The target was a B5 domain-containing protein, with the sequence: MHKLPSITPQKVIRILERKGFVVDRAKGSHRIYYHSKGGRRVVIPYHRKDLPKGTLMEILKQASIDKEELVKLL

The starting antibody Fv, numbered sequentially along each chain, was: VH: QVQLVQSGAEVKKPGASVKVSCKASGYDFTKLIIHWVRQAPGQGLEWMGYIFAINGYASYHQNFKDRVTMTRDTSISTAYMELSRLRSDDTAVYYCAREYSNREKDELSVIWGQGTTVTVSS VL: DIVMSQSPSSLSASVGDRVTITCKSSQSLYEPGFDSDFLAWYQQKPGKSPKLLIYWADDRASGVPDRFSGSGSGTDFTLTISSLQPEDFATYYCQQNDLKWTFGQGTKLEIK

The predicted pose of the binder on its target:
């Protein structure tokens, strides 16, 4: 069982892009990424601090990325 | 300045196919999502589907899934919509449209092509 | 599948009138992560492409006169024209625009 890493939004965005997500919209400090092949929507805050663990869990759930896969993609 | 310029009007017989082009300028084409919308005479706007310019993935409304194909050519910044097995009720103006979110200004813009009239008659 | 319902289907009004058009969606359009609704309003004049008026339910698009305003959230939305002008004769559409688009059936505004 892996613990969630401390990770910035920018690093998560790079992982999303490698997984085929593209950006569609931005407002304020938030962005929406859509999976290009499935239309899955992920909402992610865009700032320089590490994501709160609850927020990271929600992003991974929306993206269908489990903790083991996240660690491998770091 | 951003523009979408579509191909010219077409007259087709039932059973034929039509391919409408949509050339984008003034923006990085690979960052676009191109939507296709049609409007029959006297009717409302009917969404047909979209294509991601970056990778060519397309998704279609169920009403068109069997007959529509959306493609793009990134070398000339052009999207295409092809509708096959045309019927008289496919007579409409066909629009391409793209959405752009300006992250610096928190603005959303939507640019539409001028429309392409397709007439299907026996 | 989201269904968008507009009311009324048509109306006639005089220059200077205040006009309201309503739009109801079958599902909430609100996105908590944006604190915004994926709802837009368009104006379309005969023979022309649609023109974006309002996005995110209540933000005016660039160049749109301030007599146009949007309001509402969730499933119920309103477009208001505060003082109708002759050039506002058109058909108006609401739209949900969360990647897969859905348009309302339109509202035809005729000037008396």
């Amino acid at each position: 069982m892996h613990k969630l890493p401390s990770i910035t939004p920018q690093k998560v965005i790079r992982i999303l892009e490698r997984k085929g997500f593209v950006v569609d919209r931005a407002k304020g400090s938030h962005r929406i990424y859509y999976h290009s092949k499935g239309g899955r929507r992920v909402v992610i805050p865009y700032h320089r601090k590490d994501l709160p663990k609850g927020t990271l869990m929600e992003i991974l759930k929306q993206a269908s990325i489990d903790k083991e896969e996240l660690v491998k993609l770091l | 300045q951003v523009q979408l310029v579509q191909s010219g009007a077409e007259v087709k017989k039932p059973g034929a196919s039509v391919k409408v082009s949509c050339k984008a300028s003034g923006y990085d084409f690979t960052k676009l999502i191109i939507h296709w919308v049609r409007q029959a005479p006297g009717q409302g706007l009917e969404w047909m589907g979209y294509i991601f310019a970056i990778n060519g993935y397309a998704s279609y409304h169920q009403n068109f899934k069997d007959r529509v194909t959306m493609t793009r050519d990134t070398s000339i910044s052009t999207a295409y919509m092809e509708l096959s097995r045309l019927r008289s009720d496919d007579t409409a103006v066909y629009y391409c449209a793209r959405e752009y979110s300006n992250r610096e200004k928190d603005e959303l813009s939507v640019i539409w092509g001028q429309g392409t009239t397709v007439t299907v008659s026996s | 599948d989201i269904v968008m319902s507009q009311s009324p289907s048509s109306l006639s009004a005089s220059v200077g009138d205040r006009v309201t058009i309503t739009c109801k969606s079958s599902q909430s359009l609100y996105e908590p992560g944006f604190d915004s609704d994926f709802l837009a309003w368009y104006q379309q004049k005969p023979g022309k492409s649609p023109k974006l008026l309002i996005y995110w339910a209540d933000d005016r698009a660039s160049g749109v006169p301030d007599r146009f305003s949007g309001s509402g959230s969730g499933t119920d939305f309103t477009l208001t024209i505060s003082s109708l002008q002759p050039e506002d004769f058109a058909t108006y559409y609401c739209q949900q625009n969360d990647l897969k688009w859905t348009f309302g059936q339109g509202t035809k505004l005729e000037i008396k």

All structures and binding effects here were computed, and none has been checked by experiment.

The first design carried light Glu31→Leu in CDR-L1, where the glutamate formed a salt bridge with target Arg41 and lay against Val43. It scored level with the start, which remained the reference. Leucine rested against Arg41, while light Phe38 and Asp98 lost their packing there. The new nonpolar contact may have offset what was given up.

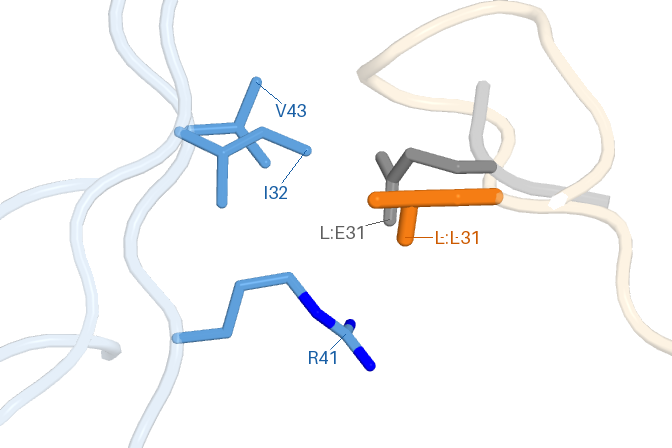
Light Glu31→Leu, with the old side chain in gray, the new one in orange, and target Ile32, Arg41 and Val43 in blue. The close-ups each come from a single predicted structure, whose polar contacts are dashed; the description keeps to bonds found in a majority of the models.

In the same loop, light Phe38→Ala replaced a ring that sat against target Ile32 and Arg41. The predicted loss was large. The complex could no longer be modeled with confidence, so alanine's contacts were unknown. Presumably a methyl group could not cover the hydrophobic surface offered by the isoleucine and the arginine's stem.

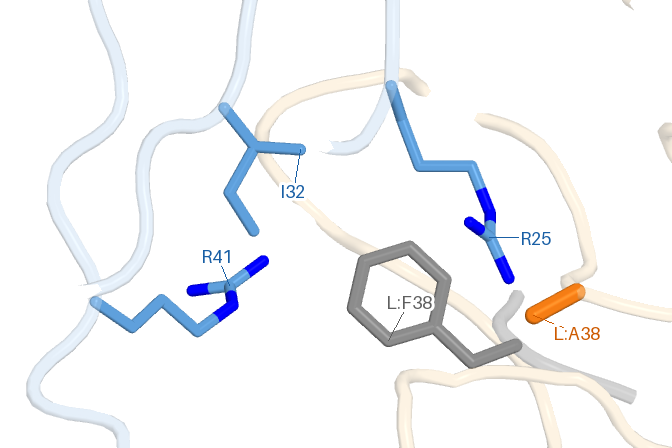
Light Phe38→Ala beside target Arg25, Ile32 and Arg41.

Heavy Glu99→Ile changed a CDR-H3 residue that paired with target Arg25 and lay near the negative charge of Asp24. This design came out far ahead in the prediction and became the reference. Isoleucine packed against Arg25, and heavy Asp106 stopped resting on target Lys27. Removing the repulsion from Asp24 and adding nonpolar contact probably outweighed the lost salt bridge.

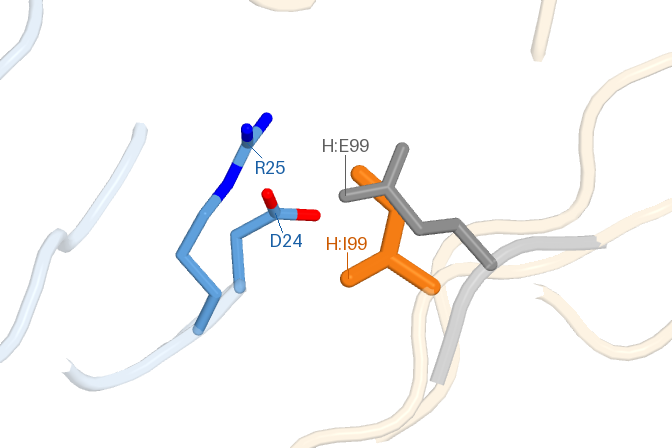
Heavy Glu99→Ile with target Asp24 and Arg25.

On that background came heavy Ser101→Phe, also in CDR-H3. The serine touched target Arg25 and hydrogen-bonded to the backbone of Ala26. The predicted effect was neutral, and serine stayed. The ring lay against both residues without the hydrogen bond, which suggested an even trade of polar contact for packing.

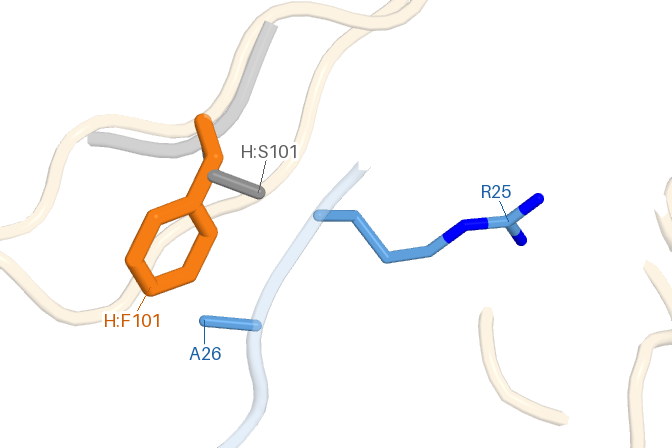
Heavy Ser101→Phe next to target Arg25 and Ala26.

Further along the loop, heavy Asp106→Lys replaced a residue hydrogen-bonded to the backbone of target Gly28. The substitution was predicted to diminish binding. Lysine found no lasting partner, heavy Arg103 lost its packing on target Arg31, and light Leu99 lost a backbone hydrogen bond to target Tyr34. A positive charge may have been unwelcome so near target Lys27.

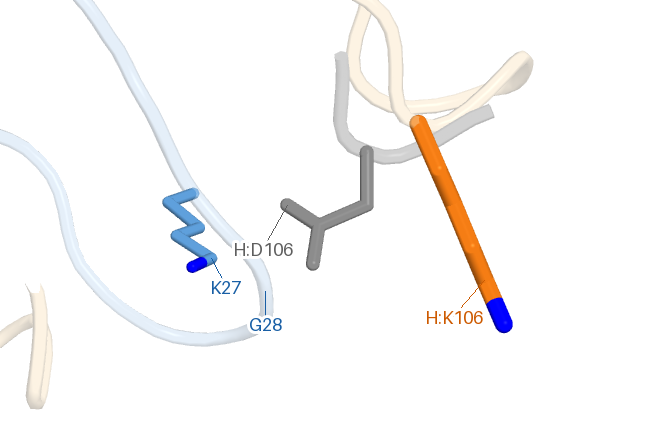
Heavy Asp106→Lys near target Lys27 and Gly28.

Light Glu31→Thr returned to the CDR-L1 glutamate that met target Arg41 and Val43. Predicted binding hardly moved, and the reference stood. Threonine only grazed Arg41; light Ser36 gained packing on target Lys27, and light Phe34 lost contact with target Arg31. With both leucine and threonine tolerated, this salt bridge seemed to add little overall.

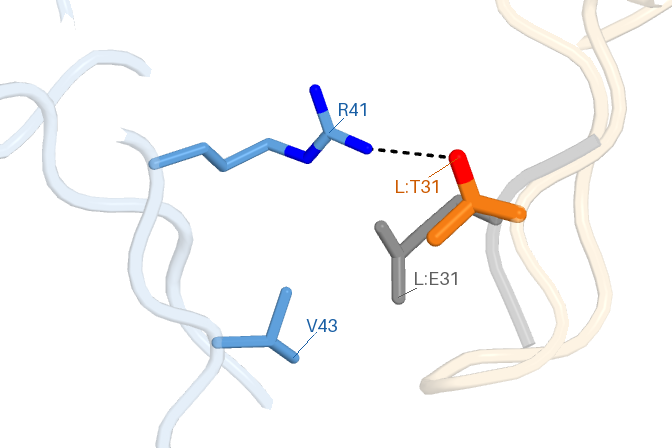
Light Glu31→Thr with target Arg41 and Val43.

Heavy Asp28→Thr altered a CDR-H1 residue that had no stable contact with the target. The design scored about even with the reference and was set aside. Threonine made no stable contact either, so the position was probably too distant for its charge to matter.

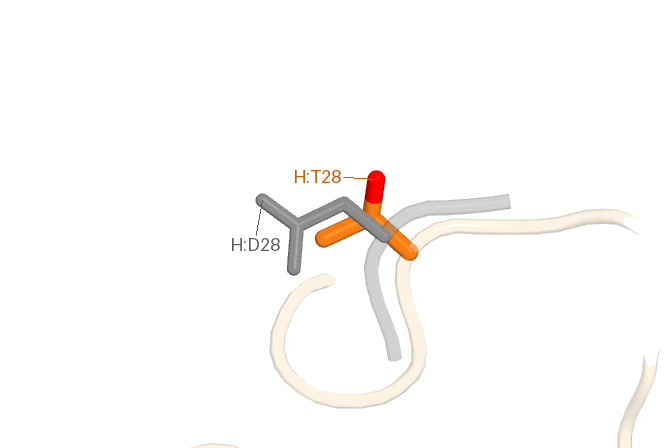
Heavy Asp28→Thr, with no target residue close enough to be drawn.

With heavy Arg103→Lys, the change fell on a CDR-H3 arginine that leaned against the similarly charged target Arg31. There was neither a predicted gain nor a loss, so arginine remained. Lysine touched target Ala26 as well as Arg31, but it kept the positive charge and presumably the repulsion.

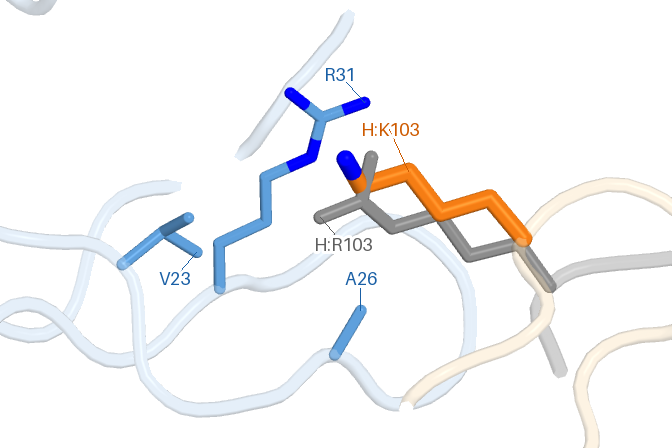
Heavy Arg103→Lys among target Val23, Ala26 and Arg31.

Light Ser36→Gln lengthened a CDR-L1 side chain that hydrogen-bonded to target Lys27. The prediction was essentially a tie, leaving the reference in place. Glutamine lay along the lysine instead of bonding to it, and either contact appeared to serve about equally.

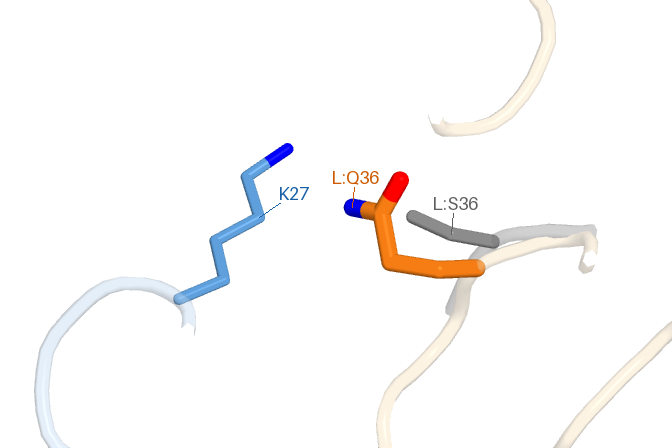
Light Ser36→Gln beside target Lys27.

In CDR-H2, heavy Phe52→Leu exchanged a ring that spanned target Val22, Tyr34, His35 and Ser36. This design scored below the reference. Leucine reached only Ser36, and heavy Asn55 lost its hydrogen bond to that serine. Heavy Ser101 and Arg103 also lost their packing on target Arg25 and Arg31, respectively. The broad, flat ring probably seated the heavy chain in a way that the smaller, branched leucine could not.

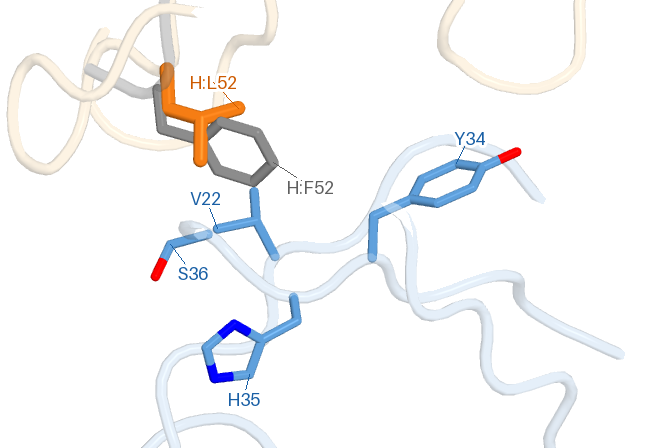
Heavy Phe52→Leu with target Val22, Tyr34, His35 and Ser36.

Light Gly33→Ile added a side chain where CDR-L1 only brushed target His30 and Val43. Predicted binding stayed about the same, and glycine was kept. Isoleucine settled against both residues, but light Glu31 left Val43, light Phe34 left target Arg31, and light Ser36 lost its hydrogen bond to target Lys27. The new packing apparently came at its neighbors' expense.

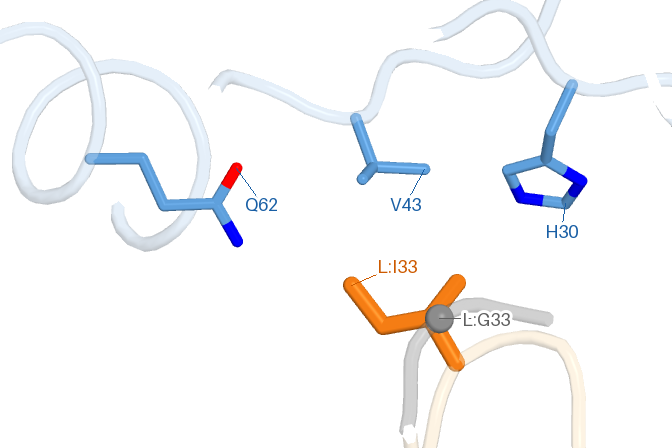
Light Gly33→Ile near target His30, Val43 and Gln62.

Heavy Ile99→Ala shortened the CDR-H3 residue now resting on target Arg25. The predicted effect was negative, so isoleucine stayed. Alanine made only a glancing contact with target Asp24, and heavy Ile33 lost its packing on that aspartate. Since alanine was also uncharged, the comparison suggested that isoleucine's bulk mattered in its own right.

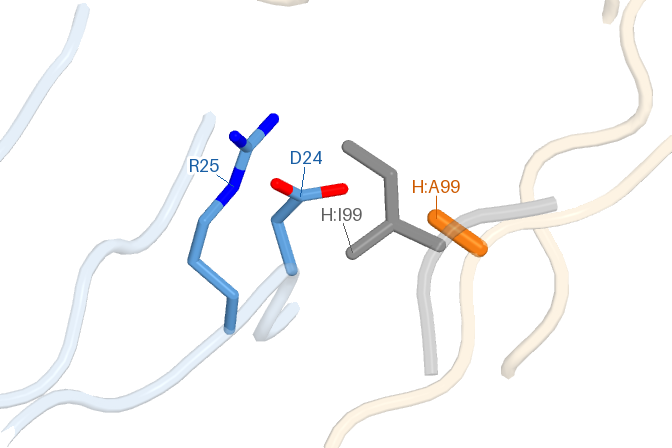
Heavy Ile99→Ala beside target Asp24 and Arg25.

Heavy Arg103→Tyr revisited the CDR-H3 arginine lying against target Arg31. The result was a predicted gain, and this design became the reference. Tyrosine packed against target Ala26 and Arg31. Lysine had reached the same residues without benefit, so the likely advantage was a neutral ring that could lie against the arginine without repelling it.

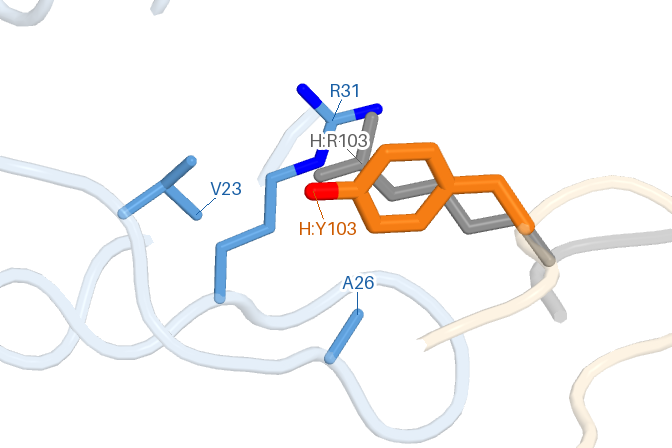
Heavy Arg103→Tyr among target Val23, Ala26 and Arg31.

Heavy Ile54→Phe enlarged a CDR-H2 residue that skimmed target Val22 and Ser36. It came out level in the prediction and was not carried forward. The ring made fuller contact with both and reached target Gly20 as well. The contacts did not explain why this brought no benefit.

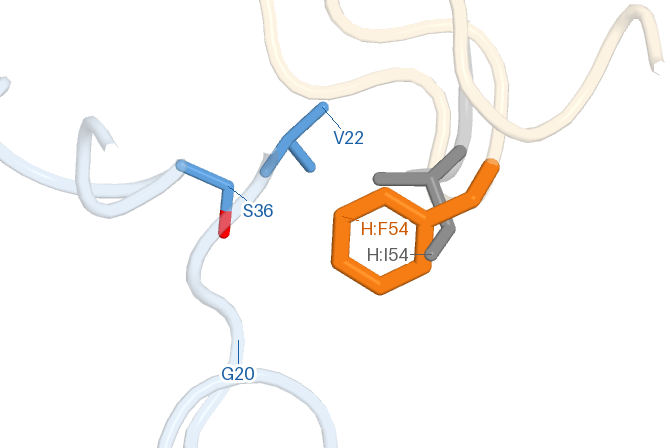
Heavy Ile54→Phe with target Gly20, Val22 and Ser36.

Light Phe34→Val replaced a CDR-L1 ring in contact with target Lys27, His30, Arg31, Ile32 and Val43. The substitution was predicted to boost binding and was taken into the reference. Valine kept only Lys27 and His30. Light Ser36 gained packing on Lys27 and light Trp56 on Ile32, while light Leu99 lost its backbone hydrogen bond to target Tyr34. The smaller residue may have let its neighbors fit more closely, though the contacts alone did not settle the reason.

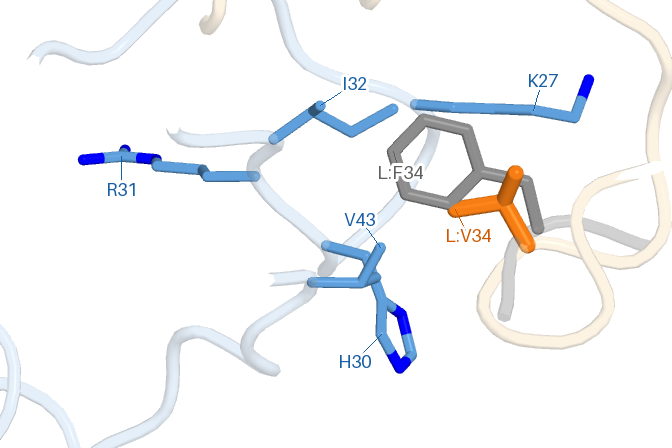
Light Phe34→Val with target Lys27, His30, Arg31, Ile32 and Val43.

Heavy Asp106→Tyr put a ring in place of the CDR-H3 aspartate bonded to the backbone of target Gly28. It scored on a par with the reference, which was retained. Tyrosine rested on Gly28, and hydrogen bonds formed from light Trp56 to the target Ala26 backbone and from the light Leu99 backbone to target Tyr34. Light Ser36 and Phe38 lost packing on target Lys27 and Ile32, respectively. These changes may have balanced, and the tolerance of tyrosine suggested that lysine's problem had been its charge or its lack of a replacement contact.

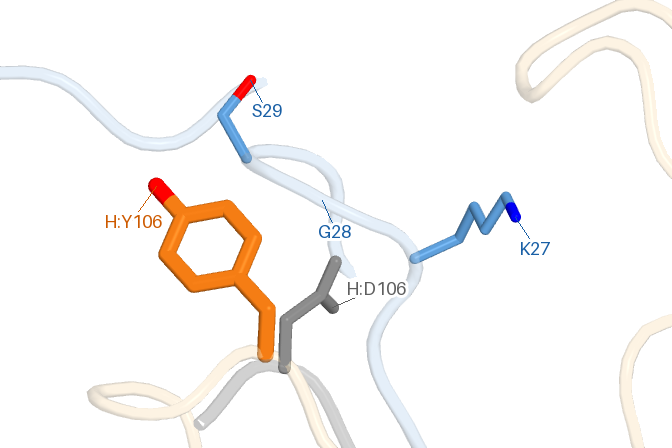
Heavy Asp106→Tyr near target Lys27, Gly28 and Ser29.

The best design overall, far ahead of the start in the prediction and with a confidently modeled interface, was heavy Glu99→Ile + heavy Arg103→Tyr + light Phe34→Val: VH: QVQLVQSGAEVKKPGASVKVSCKASGYDFTKLIIHWVRQAPGQGLEWMGYIFAINGYASYHQNFKDRVTMTRDTSISTAYMELSRLRSDDTAVYYCARIYSNYEKDELSVIWGQGTTVTVSS VL: DIVMSQSPSSLSASVGDRVTITCKSSQSLYEPGVDSDFLAWYQQKPGKSPKLLIYWADDRASGVPDRFSGSGSGTDFTLTISSLQPEDFATYYCQQNDLKWTFGQGTKLEIK

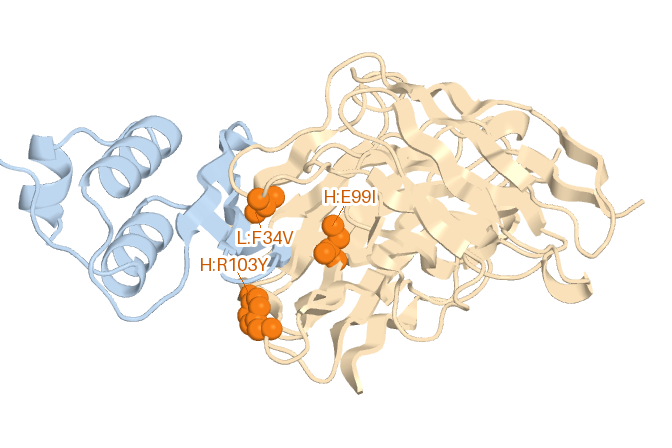
The whole final complex, with the target in pale blue, the binder in pale orange, and side chains that differ from the start as orange spheres.

Against this target, the predictions favored an interface carried by aromatic and hydrophobic side chains: a ring at light 38 over target Ile32 and Arg41, another at heavy 52 across target Val22 and Tyr34 to Ser36, and a bulky nonpolar residue at heavy 99 against target Arg25. They also preferred a neutral aromatic at heavy 103 beside target Arg31, and the compact valine over phenylalanine at light 34. Light 31, 33 and 36 and heavy 28, 54 and 101 accepted the substitutions tried without benefit.

The choices to avoid, by these predictions, were smaller side chains at light 38, heavy 52 or heavy 99, an acid beside target Asp24, and a positive charge at heavy 103 or 106. Charged as this surface was, the models favored packing against its arginines while keeping like charges apart.